# Shaping a nanobody against a MaoC family dehydratase

A proline on a surface loop of this MaoC family dehydratase, from Alphaproteobacteria, lies among three phenylalanines of the starting nanobody. The structures and outcomes that follow all come from computer prediction, and none has been checked by experiment.

Target sequence: MREIAFEEIPGLVGQEICLSDWLEVDQAMIDRFAAATGDHQWIHVDVPRATAEIGGTIAHGYLTLSLIPRLAESRWRLRGEGRRINYGLDRLRFITPVPSGGRVRLRQTLAAVEPSGEGLRLAIDSVMELDGAARPAFAARNILLIFPG

Starting nanobody: EVQLLESGGGLVQAGDSLRLSCAASGRTSSVFLMGWFRQAPGKEREFVAAITIRGGSTYYADSVKGRFTISRDNAKNTVYLQMNSLKPEDTAIYYCAAFSFPDDDGPPFLLFRTYWGQGTQVTVSS

The predicted pose of the binder on its target:
Amino acid sequence: MREIAFEEIPGLVGQEICLSDWLEVDQAMIDRFAAATGDHQWIHVDVPRATAEIGGTIAHGYLTLSLIPRLAESRWRLRGEGRRINYGLDRLRFITPVPSGGRVRLRQTLAAVEPSGEGLRLAIDSVMELDGAARPAFAARNILLIFPG
Amino acid sequence: EVQLLESGGGLVQAGDSLRLSCAASGRTSSVFLMGWFRQAPGKEREFVAAITIRGGSTYYADSVKGRFTISRDNAKNTVYLQMNSLKPEDTAIYYCAAFSFPDDDGPPFLLFRTYWGQGTQVTVSS
């Protein structure tokens, strides 16, 4: 866990700010996401059929995106009582499907920082790496708003 | 690029047990799932069991739950299918399968690569 002071943030542009540990995406996680969202397509939840037809069930793409906060918070947080707001994405590309039993890890680089009122607008390049795959699960540019406490 | 070698089939009587083995060789680092399918005469190939390579999670067809157990020896790149309480309906050619991520030198629109063994016969007599 790295605590980052609000005043430090501009000096981190160009640096890797997160490389998480590996996290397994298992069928139980996928099934819970399917239940929460109502997306029960057979490619996600029907293990016998998916294994026969496509080589295993796969996680919902949005499930893999949703893992960013958990994996980032395992490595860095804003010091003090400041606020962090997920503002959006400039881009997102899902690249390699994550099969049940696959392992992912988050790599983040701070690409840009600009003023936003009394806070800062961060552009963070996020790559969700996939263990054993030639290409990542996804690549994205996340936009985060940070305000001091 | 992944070669699969099955062994352990044979002729047994109903109620007996058999253990199938499938050794994987070649480019196994991208294999994320291995399993077994079977094909009885006049029927389509059907899923039997699978195991995830890194997490060890297991999945079974309803027809074999409680009787068959899939396991993996990571040091040997080998999966096993322990088949207990065999029935005549289990008679089939059993195929090992491995599922891997595609190479980075192929088209990106392929999901996963599937590799098959040549199969091993299991015959269960009354």
């Amino acid at each position: 866990m790295r605590e980052i002071a609000f005043e430090e943030i501009p000096g981190l542009v160009g640096q890797e700010i997160c490389l998480s540990d590996w996290l397994e995406v298992d069928q139980a996680m996928i099934d819970r996401f399917a239940a929460a969202t109502g997306d029960h397509q057979w490619i996600h939840v029907d293990v016998p059929r998916a294994t026969a037809e496509i080589g295993g069930t796969i996680a919902h793409g949005y499930l893999t995106l949703s893992l960013i906060p958990r994996l980032a918070e395992s490595r860095w947080r804003l010091r003090g009582e400041g606020r962090r707001i997920n503002y959006g994405l400039d881009r997102l590309r899902f690249i390699t499907p994550v099969p049940s039993g696959g392992r992912v890890r988050l790599r983040q680089t701070l690409a840009a920082v600009e003023p936003s009122g009394e806070g800062l607008r961060l552009a963070i390049d996020s790559v969700m790496e996939l263990d054993g795959a030639a290409r990542p699960a996804f690549a994205a540019r996340n936009i985060l708003l940070i305000f001091p406490g | 690029e992944v070669q699969l070698l099955e062994s352990g089939g044979g002729l047994v009587q109903a109620g007996d047990s058999l253990r199938l083995s499938c050794a994987a060789s070649g480019r196994t680092s991208s294999v994320f799932l291995m399993g077994w399918f079977r094909q009885a005469p006049g029927k389509e190939r059907e899923f039997v069991a699978a195991i995830t390579i890194r997490g060890g999670s297991t999945y079974y067809a309803d027809s074999v739950k409680g009787r068959f157990t899939i396991s993996r020896d990571n040091a040997k790149n080998t999966v096993y299918l322990q088949m207990n309480s065999l029935k005549p309906e289990d008679t089939a050619i059993y195929y090992c399968a491995a599922f891997s991520f595609p190479d980075d030198d192929g088209p990106p629109f392929l999901l996963f690569r599937t590799y098959w063994g040549q199969g091993t016969q299991v015959t269960v007599s009354s």

Residues are numbered sequentially along each chain, without an antibody numbering scheme. The proline is the target's Pro99, and the nanobody meets it with Phe32 of CDR1 and Phe101 and Phe112 of CDR3. Nearby, the nanobody's framework residues Phe37 and Phe47 rest on a target helix around Thr51. Each trial is compared with the baseline, the best design up to that point.

## 1. What do F109N and L111K do in CDR3?

Neither Phe109 nor Leu111 of the nanobody has a steady contact with the target. With both replaced, the design is predicted to bind better and becomes the baseline.

Asn109 only grazes the target's Pro97, but Lys111 packs against its Ile54, and the nanobody's Phe112 gains a backbone-to-backbone hydrogen bond with that isoleucine. The loop may sit more snugly, though neither replacement can take the credit alone.

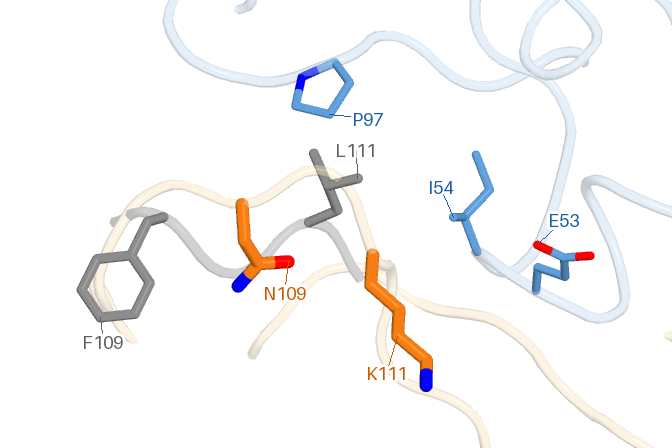
L111K and F109N near the target's Glu53, Ile54 and Pro97, with old side chains gray, new ones orange and target residues blue. Here and below, any dashes link polar atoms that lie close in one sampled model; the text counts only contacts that most of the models share.

## 2. How does S57D fare in CDR2?

The nanobody's Ser57 makes no lasting contact with the target. The aspartate version ranks higher, so it is carried forward.

Asp57 lies near the target's Glu24 and Asp26, where like charges would ordinarily repel. The contacts do not explain this gain.

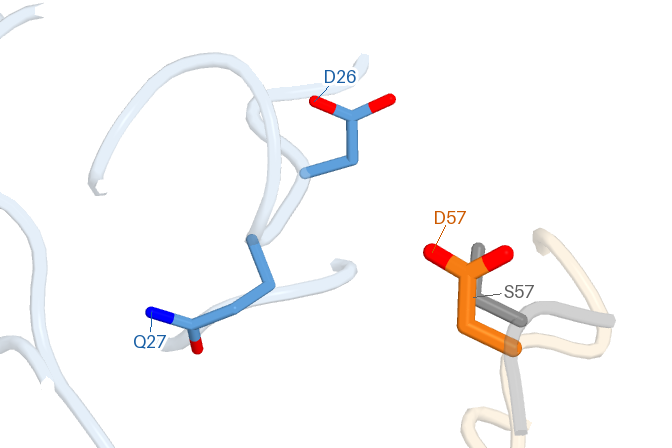
S57D beside the target's Asp26 and Gln27.

## 3. What follows from L110M with F112L?

In CDR3, Leu110 brushes the target's Ile43, Ile54, Ile58 and Pro97. Besides its backbone bond, Phe112 packs against the target's Gly55, Ile58, Pro97 and Pro99. The pair is predicted to bind far worse and is dropped.

No reliable binding arrangement emerges, so there are no new contacts to read. Leucine may fill less of this patch than a broad ring does, but the methionine could also contribute.

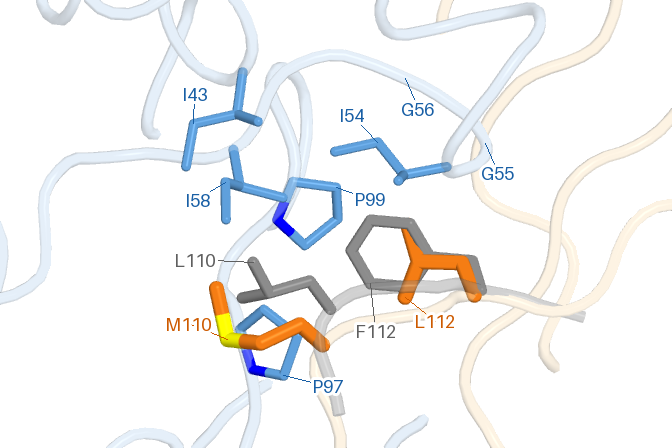
F112L and L110M with the target's Ile54, Gly55, Ile58, Pro97 and Pro99.

## 4. Where do L33V and L110E lead?

Leu33 of CDR1 lightly touches the target's Thr51, Gly55 and Gly56, while Leu110 borders the hydrophobic patch just described. This design ranks far lower, and the baseline stands.

Again the nanobody finds no convincing placement. A carboxylate beside isoleucines is plausibly costly, although shortening residue 33 might matter too.

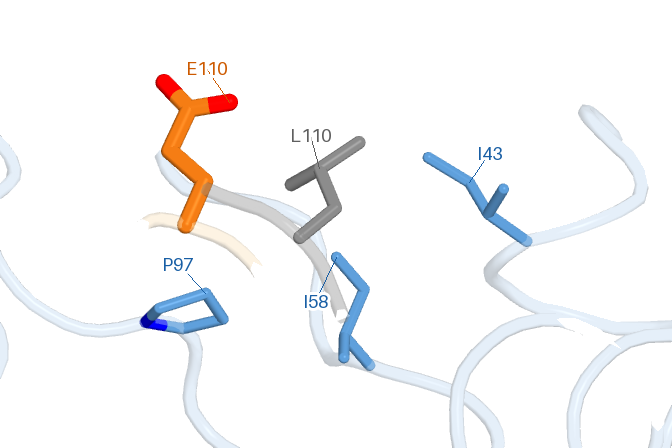
L110E near the target's Ile43, Ile58 and Pro97.

## 5. What comes of R54K and Y59S?

In CDR2, Arg54 forms a salt bridge with the target's Asp131 and packs against its like-charged Arg103. The nanobody's Tyr59 rests on the target's Gln27 and Val47. Predicted binding is about the same, and the replacements are not kept.

Lys54 stays against Arg103 without the bridge, Ser59 barely reaches Val47, and the nanobody's Asp57 is no longer close to its acidic neighbors. Either the lost contacts matter little or reduced repulsion offsets them.

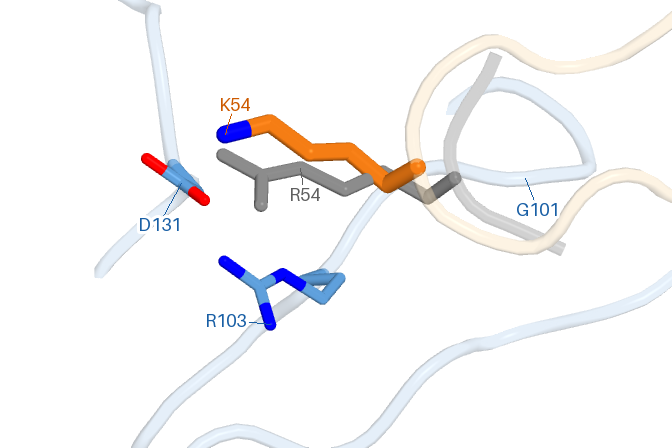
R54K with the target's Gly101, Arg103 and Asp131.

## 6. How do F32Y and G106E affect the fit?

The nanobody's Phe32 lies on the target's Pro99, and Gly106 in CDR3 hydrogen-bonds through its backbone to the target's Arg135. The ranking hardly moves, leaving the baseline in place.

Tyr32 keeps the proline contact and adds a hydrogen bond to the backbone of the target's Gly55. Glu106 loses touch with the target, while the nanobody's Asp104 settles against the target's Ala134. Gains and losses may cancel.

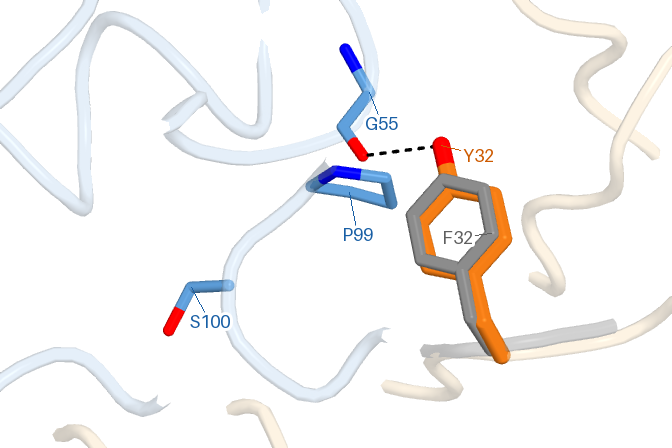
F32Y near the target's Gly55, Pro99 and Ser100.

## 7. What happens with F32G and F101H?

Both nanobody phenylalanines touch the target's Pro99, and Phe101 also covers its Thr96, Leu130, Gly132 and Ala133. The result is predicted to bind far more weakly and is set aside.

Gly32 has no steady contact, His101 retains only Pro99, Leu130 and Ala133, and the nanobody's Thr52 leaves the target's Gly101. Lost nonpolar packing is a likely cause, but the trial cannot apportion it.

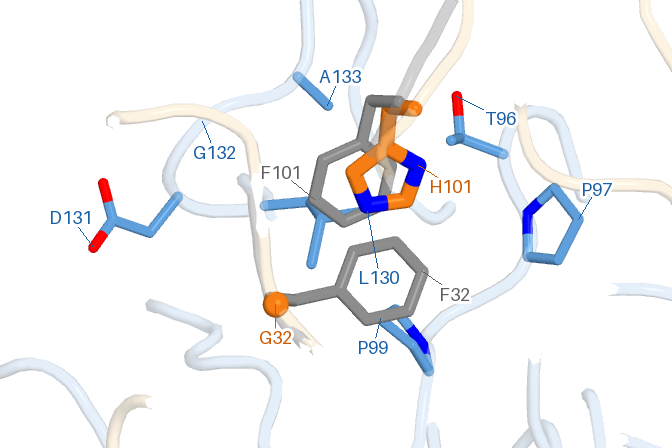
F101H and F32G around the target's Thr96, Pro99, Leu130 and Ala133.

## 8. What is the effect of S30Y with T52S?

Ser30 of CDR1 skims the target's Gly132, and Thr52 of CDR2 packs against the target's Gly101. Together the replacements rank far lower, so neither is kept.

Tyr30 now presses on Gly132, whereas Ser52 loses Gly101 and just reaches the target's Glu24. Threonine's methyl group may support a close fit, or tyrosine may be too bulky here.

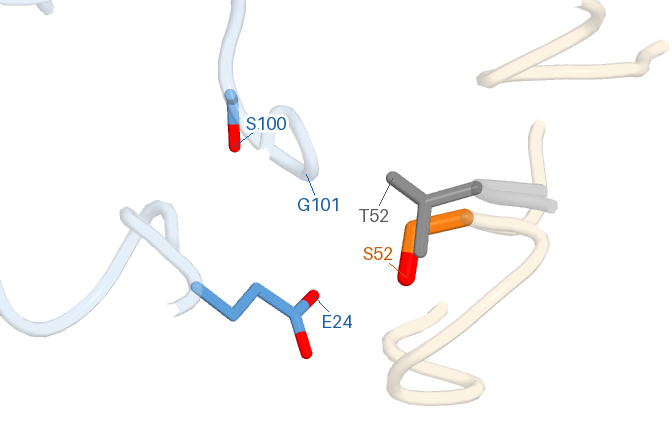
T52S beside the target's Glu24, Ser100 and Gly101.

## 9. How does D57L compare?

The nanobody's Asp57 still sits near the target's Glu24 and Asp26. With leucine there, the design is predicted to bind worse, and aspartate stays.

Leu57 packs against Asp26, while the nanobody's Phe101 loses the target's Thr96. A greasy side chain may suit this polar edge poorly, though that would not explain why aspartate also outranks serine.

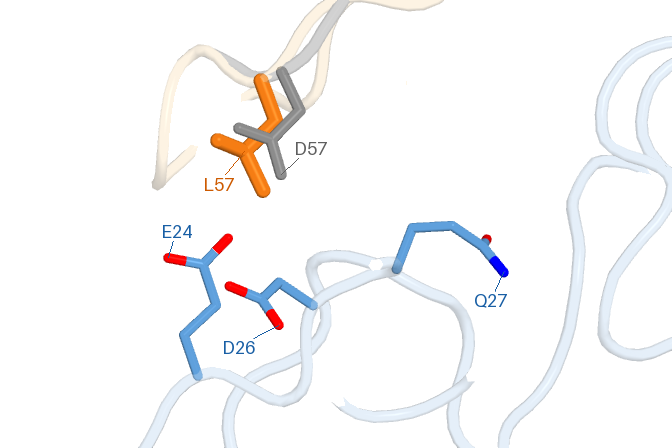
D57L with the target's Glu24, Asp26 and Gln27.

## 10. What do G55Q and P108L bring?

The nanobody's Gly55, in CDR2, only brushes the target's Glu24, as its Pro108, in CDR3, does the target's Ile95. The design ranks about level with the baseline and is not adopted.

Gln55 packs against Glu24, and Leu108 makes no steady contact. The nanobody's Leu110 gains packing on the target's Pro97, but its Gly106 loses the bond to the target's Arg135, suggesting an even trade.

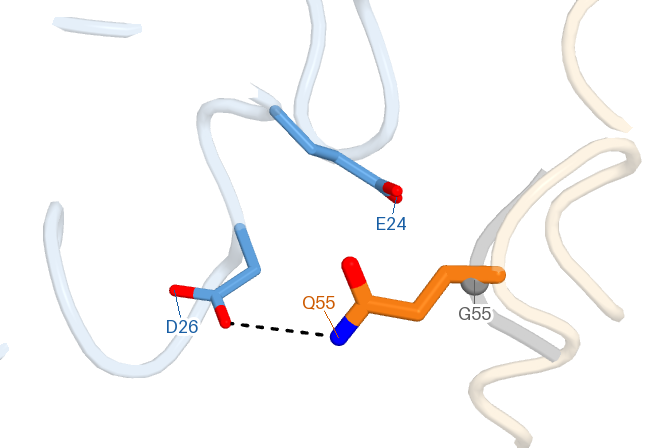
G55Q near the target's Glu24 and Asp26.

## 11. What does R54H do on its own?

The nanobody's Arg54 lies against the target's Arg103 and pairs with its Asp131. Histidine leaves predicted binding essentially unchanged, so the baseline keeps arginine.

His54 still packs against Arg103, with neither the salt bridge nor the like-charge encounter. As with lysine earlier, the bridge appears dispensable.

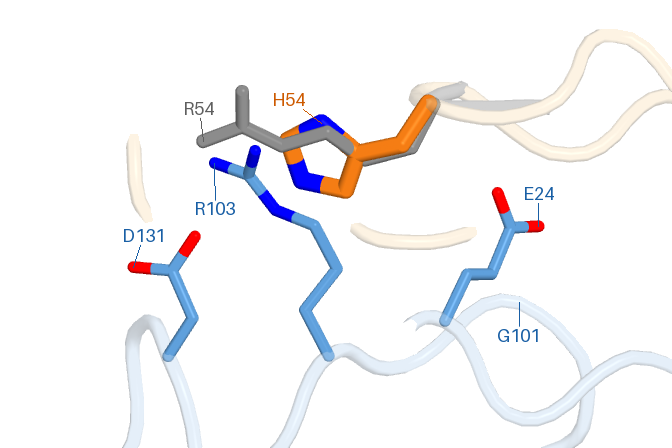
R54H with the target's Glu24, Arg103 and Asp131.

## 12. How does CDR3 respond to F101P and D105P?

The nanobody's Phe101 spans the target's Thr96, Pro99, Leu130, Gly132 and Ala133, and its Asp105 makes a backbone hydrogen bond to the target's Arg135. The two-proline design is predicted to bind more tightly and becomes the baseline.

Pro101 keeps Leu130, Gly132 and Ala133, while Pro105 has no steady contact. Elsewhere, the nanobody's Ser30 and Phe112 gain packing on the target's Gly132 and Gly56, respectively. Its Gly55 backbone bonds to the target's Glu24, which is no longer close to the nanobody's Asp57.

Prolines restrict the backbone and may hold the loop in a favorable shape. Whichever contributes more, position 101 can do without an aromatic ring in this setting.

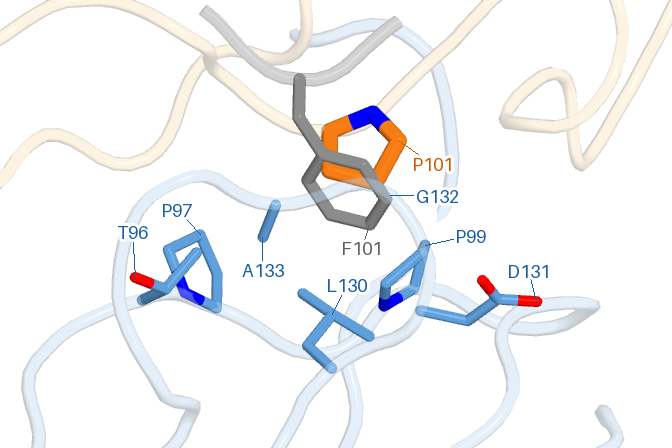
F101P near the target's Pro99, Leu130, Gly132 and Ala133.

## 13. What results from L33K and K111I?

The nanobody's Leu33 sits lightly on the target's Thr51, Gly55 and Gly56, and its Lys111 packs against the target's Ile54. This combination ranks far lower and is discarded.

Lys33 grazes the target's Val47, Thr51, Gly56, Thr57 and Ser100, while Ile111 barely meets Ile54. The nanobody's Pro101 loses the target's Gly132, and its Asp57 again nears the target's Glu24. An unpaired charge at 33, looser packing at 111, or both could be responsible.

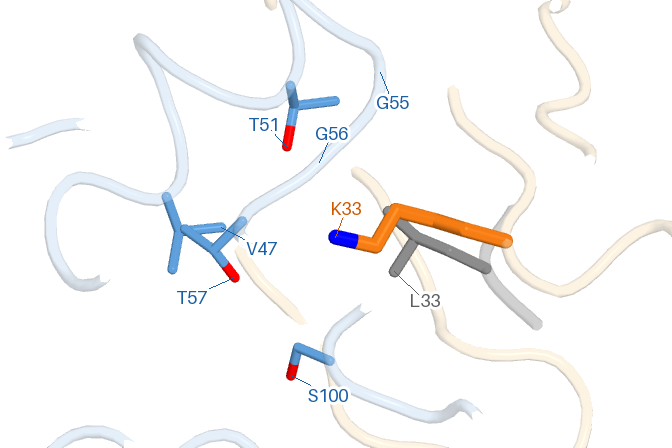
L33K among the target's Val47, Thr51, Gly56, Thr57 and Ser100.

## 14. How do D57V and L110H play out?

The nanobody's Asp57 neighbors the target's Asp26, and its Leu110 skirts the target's Ile43, Ile54, Ile58 and Pro97. Binding is predicted to be weaker, so the baseline holds.

Val57 has no steady contact, and His110 brushes only Ile54 and Ile58. The decline echoes D57L, although a more polar residue beside the isoleucines may share the blame.

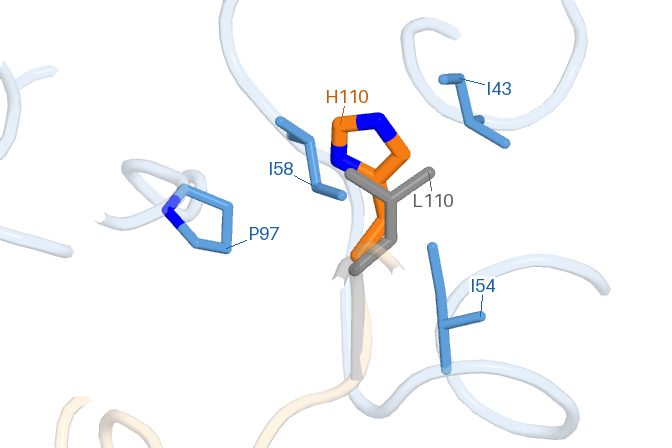
L110H beside the target's Ile43, Ile54, Ile58 and Pro97.

## 15. What does F112V change?

The nanobody's Phe112 covers the target's Gly55, Gly56, Ile58, Pro97 and Pro99 and bonds to the backbone of its Ile54. With valine, the design is predicted to bind far worse and is not retained.

Val112 preserves the backbone bond but packs only against Gly55. The nanobody's Leu110 gains packing on Ile54, while its Ser30 loses the target's Gly132. This lone replacement suggests that the ring's broad coverage is what counts, consistent with the earlier design containing F112L.

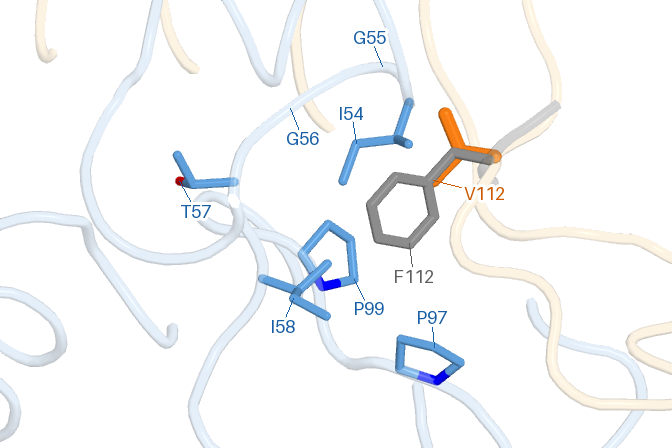
F112V with the target's Ile54, Gly55, Ile58, Pro97 and Pro99.

## What this target wants from a binder

The best design comes from trial 12 and carries S57D, F101P, D105P, F109N and L111K. It ranks far higher than the start, with a confidently predicted interface.

Final nanobody: EVQLLESGGGLVQAGDSLRLSCAASGRTSSVFLMGWFRQAPGKEREFVAAITIRGGDTYYADSVKGRFTISRDNAKNTVYLQMNSLKPEDTAIYYCAAFSPPDDPGPPNLKFRTYWGQGTQVTVSS

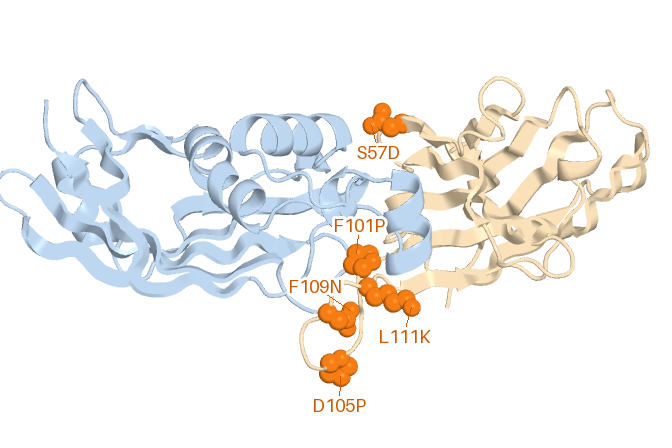
The final complex, with the target pale blue, the nanobody pale orange and side chains that differ from the start as orange spheres.

The predictions favor a broad aromatic side chain at nanobody position 112, covering the target's Gly55, Gly56, Ile58, Pro97 and Pro99. They also favor, as pairs, Asn109 with Lys111 and Pro101 with Pro105 in CDR3, and a ring at position 32 against the target's Pro99. The nanobody's Phe37, Phe47 and Phe99 pack around the target's Thr51, but their importance is untested.

In CDR2, aspartate is preferred at 57 despite the acidic surroundings, while position 54 accepts arginine or histidine and probably lysine.

The predictions argue against shrinking residue 112 or making 57 hydrophobic. More tentatively, since the evidence comes from paired replacements, they discourage removing the ring at 32, introducing charge at 33 or 110, and combining a bulky residue at 30 with a smaller one at 52.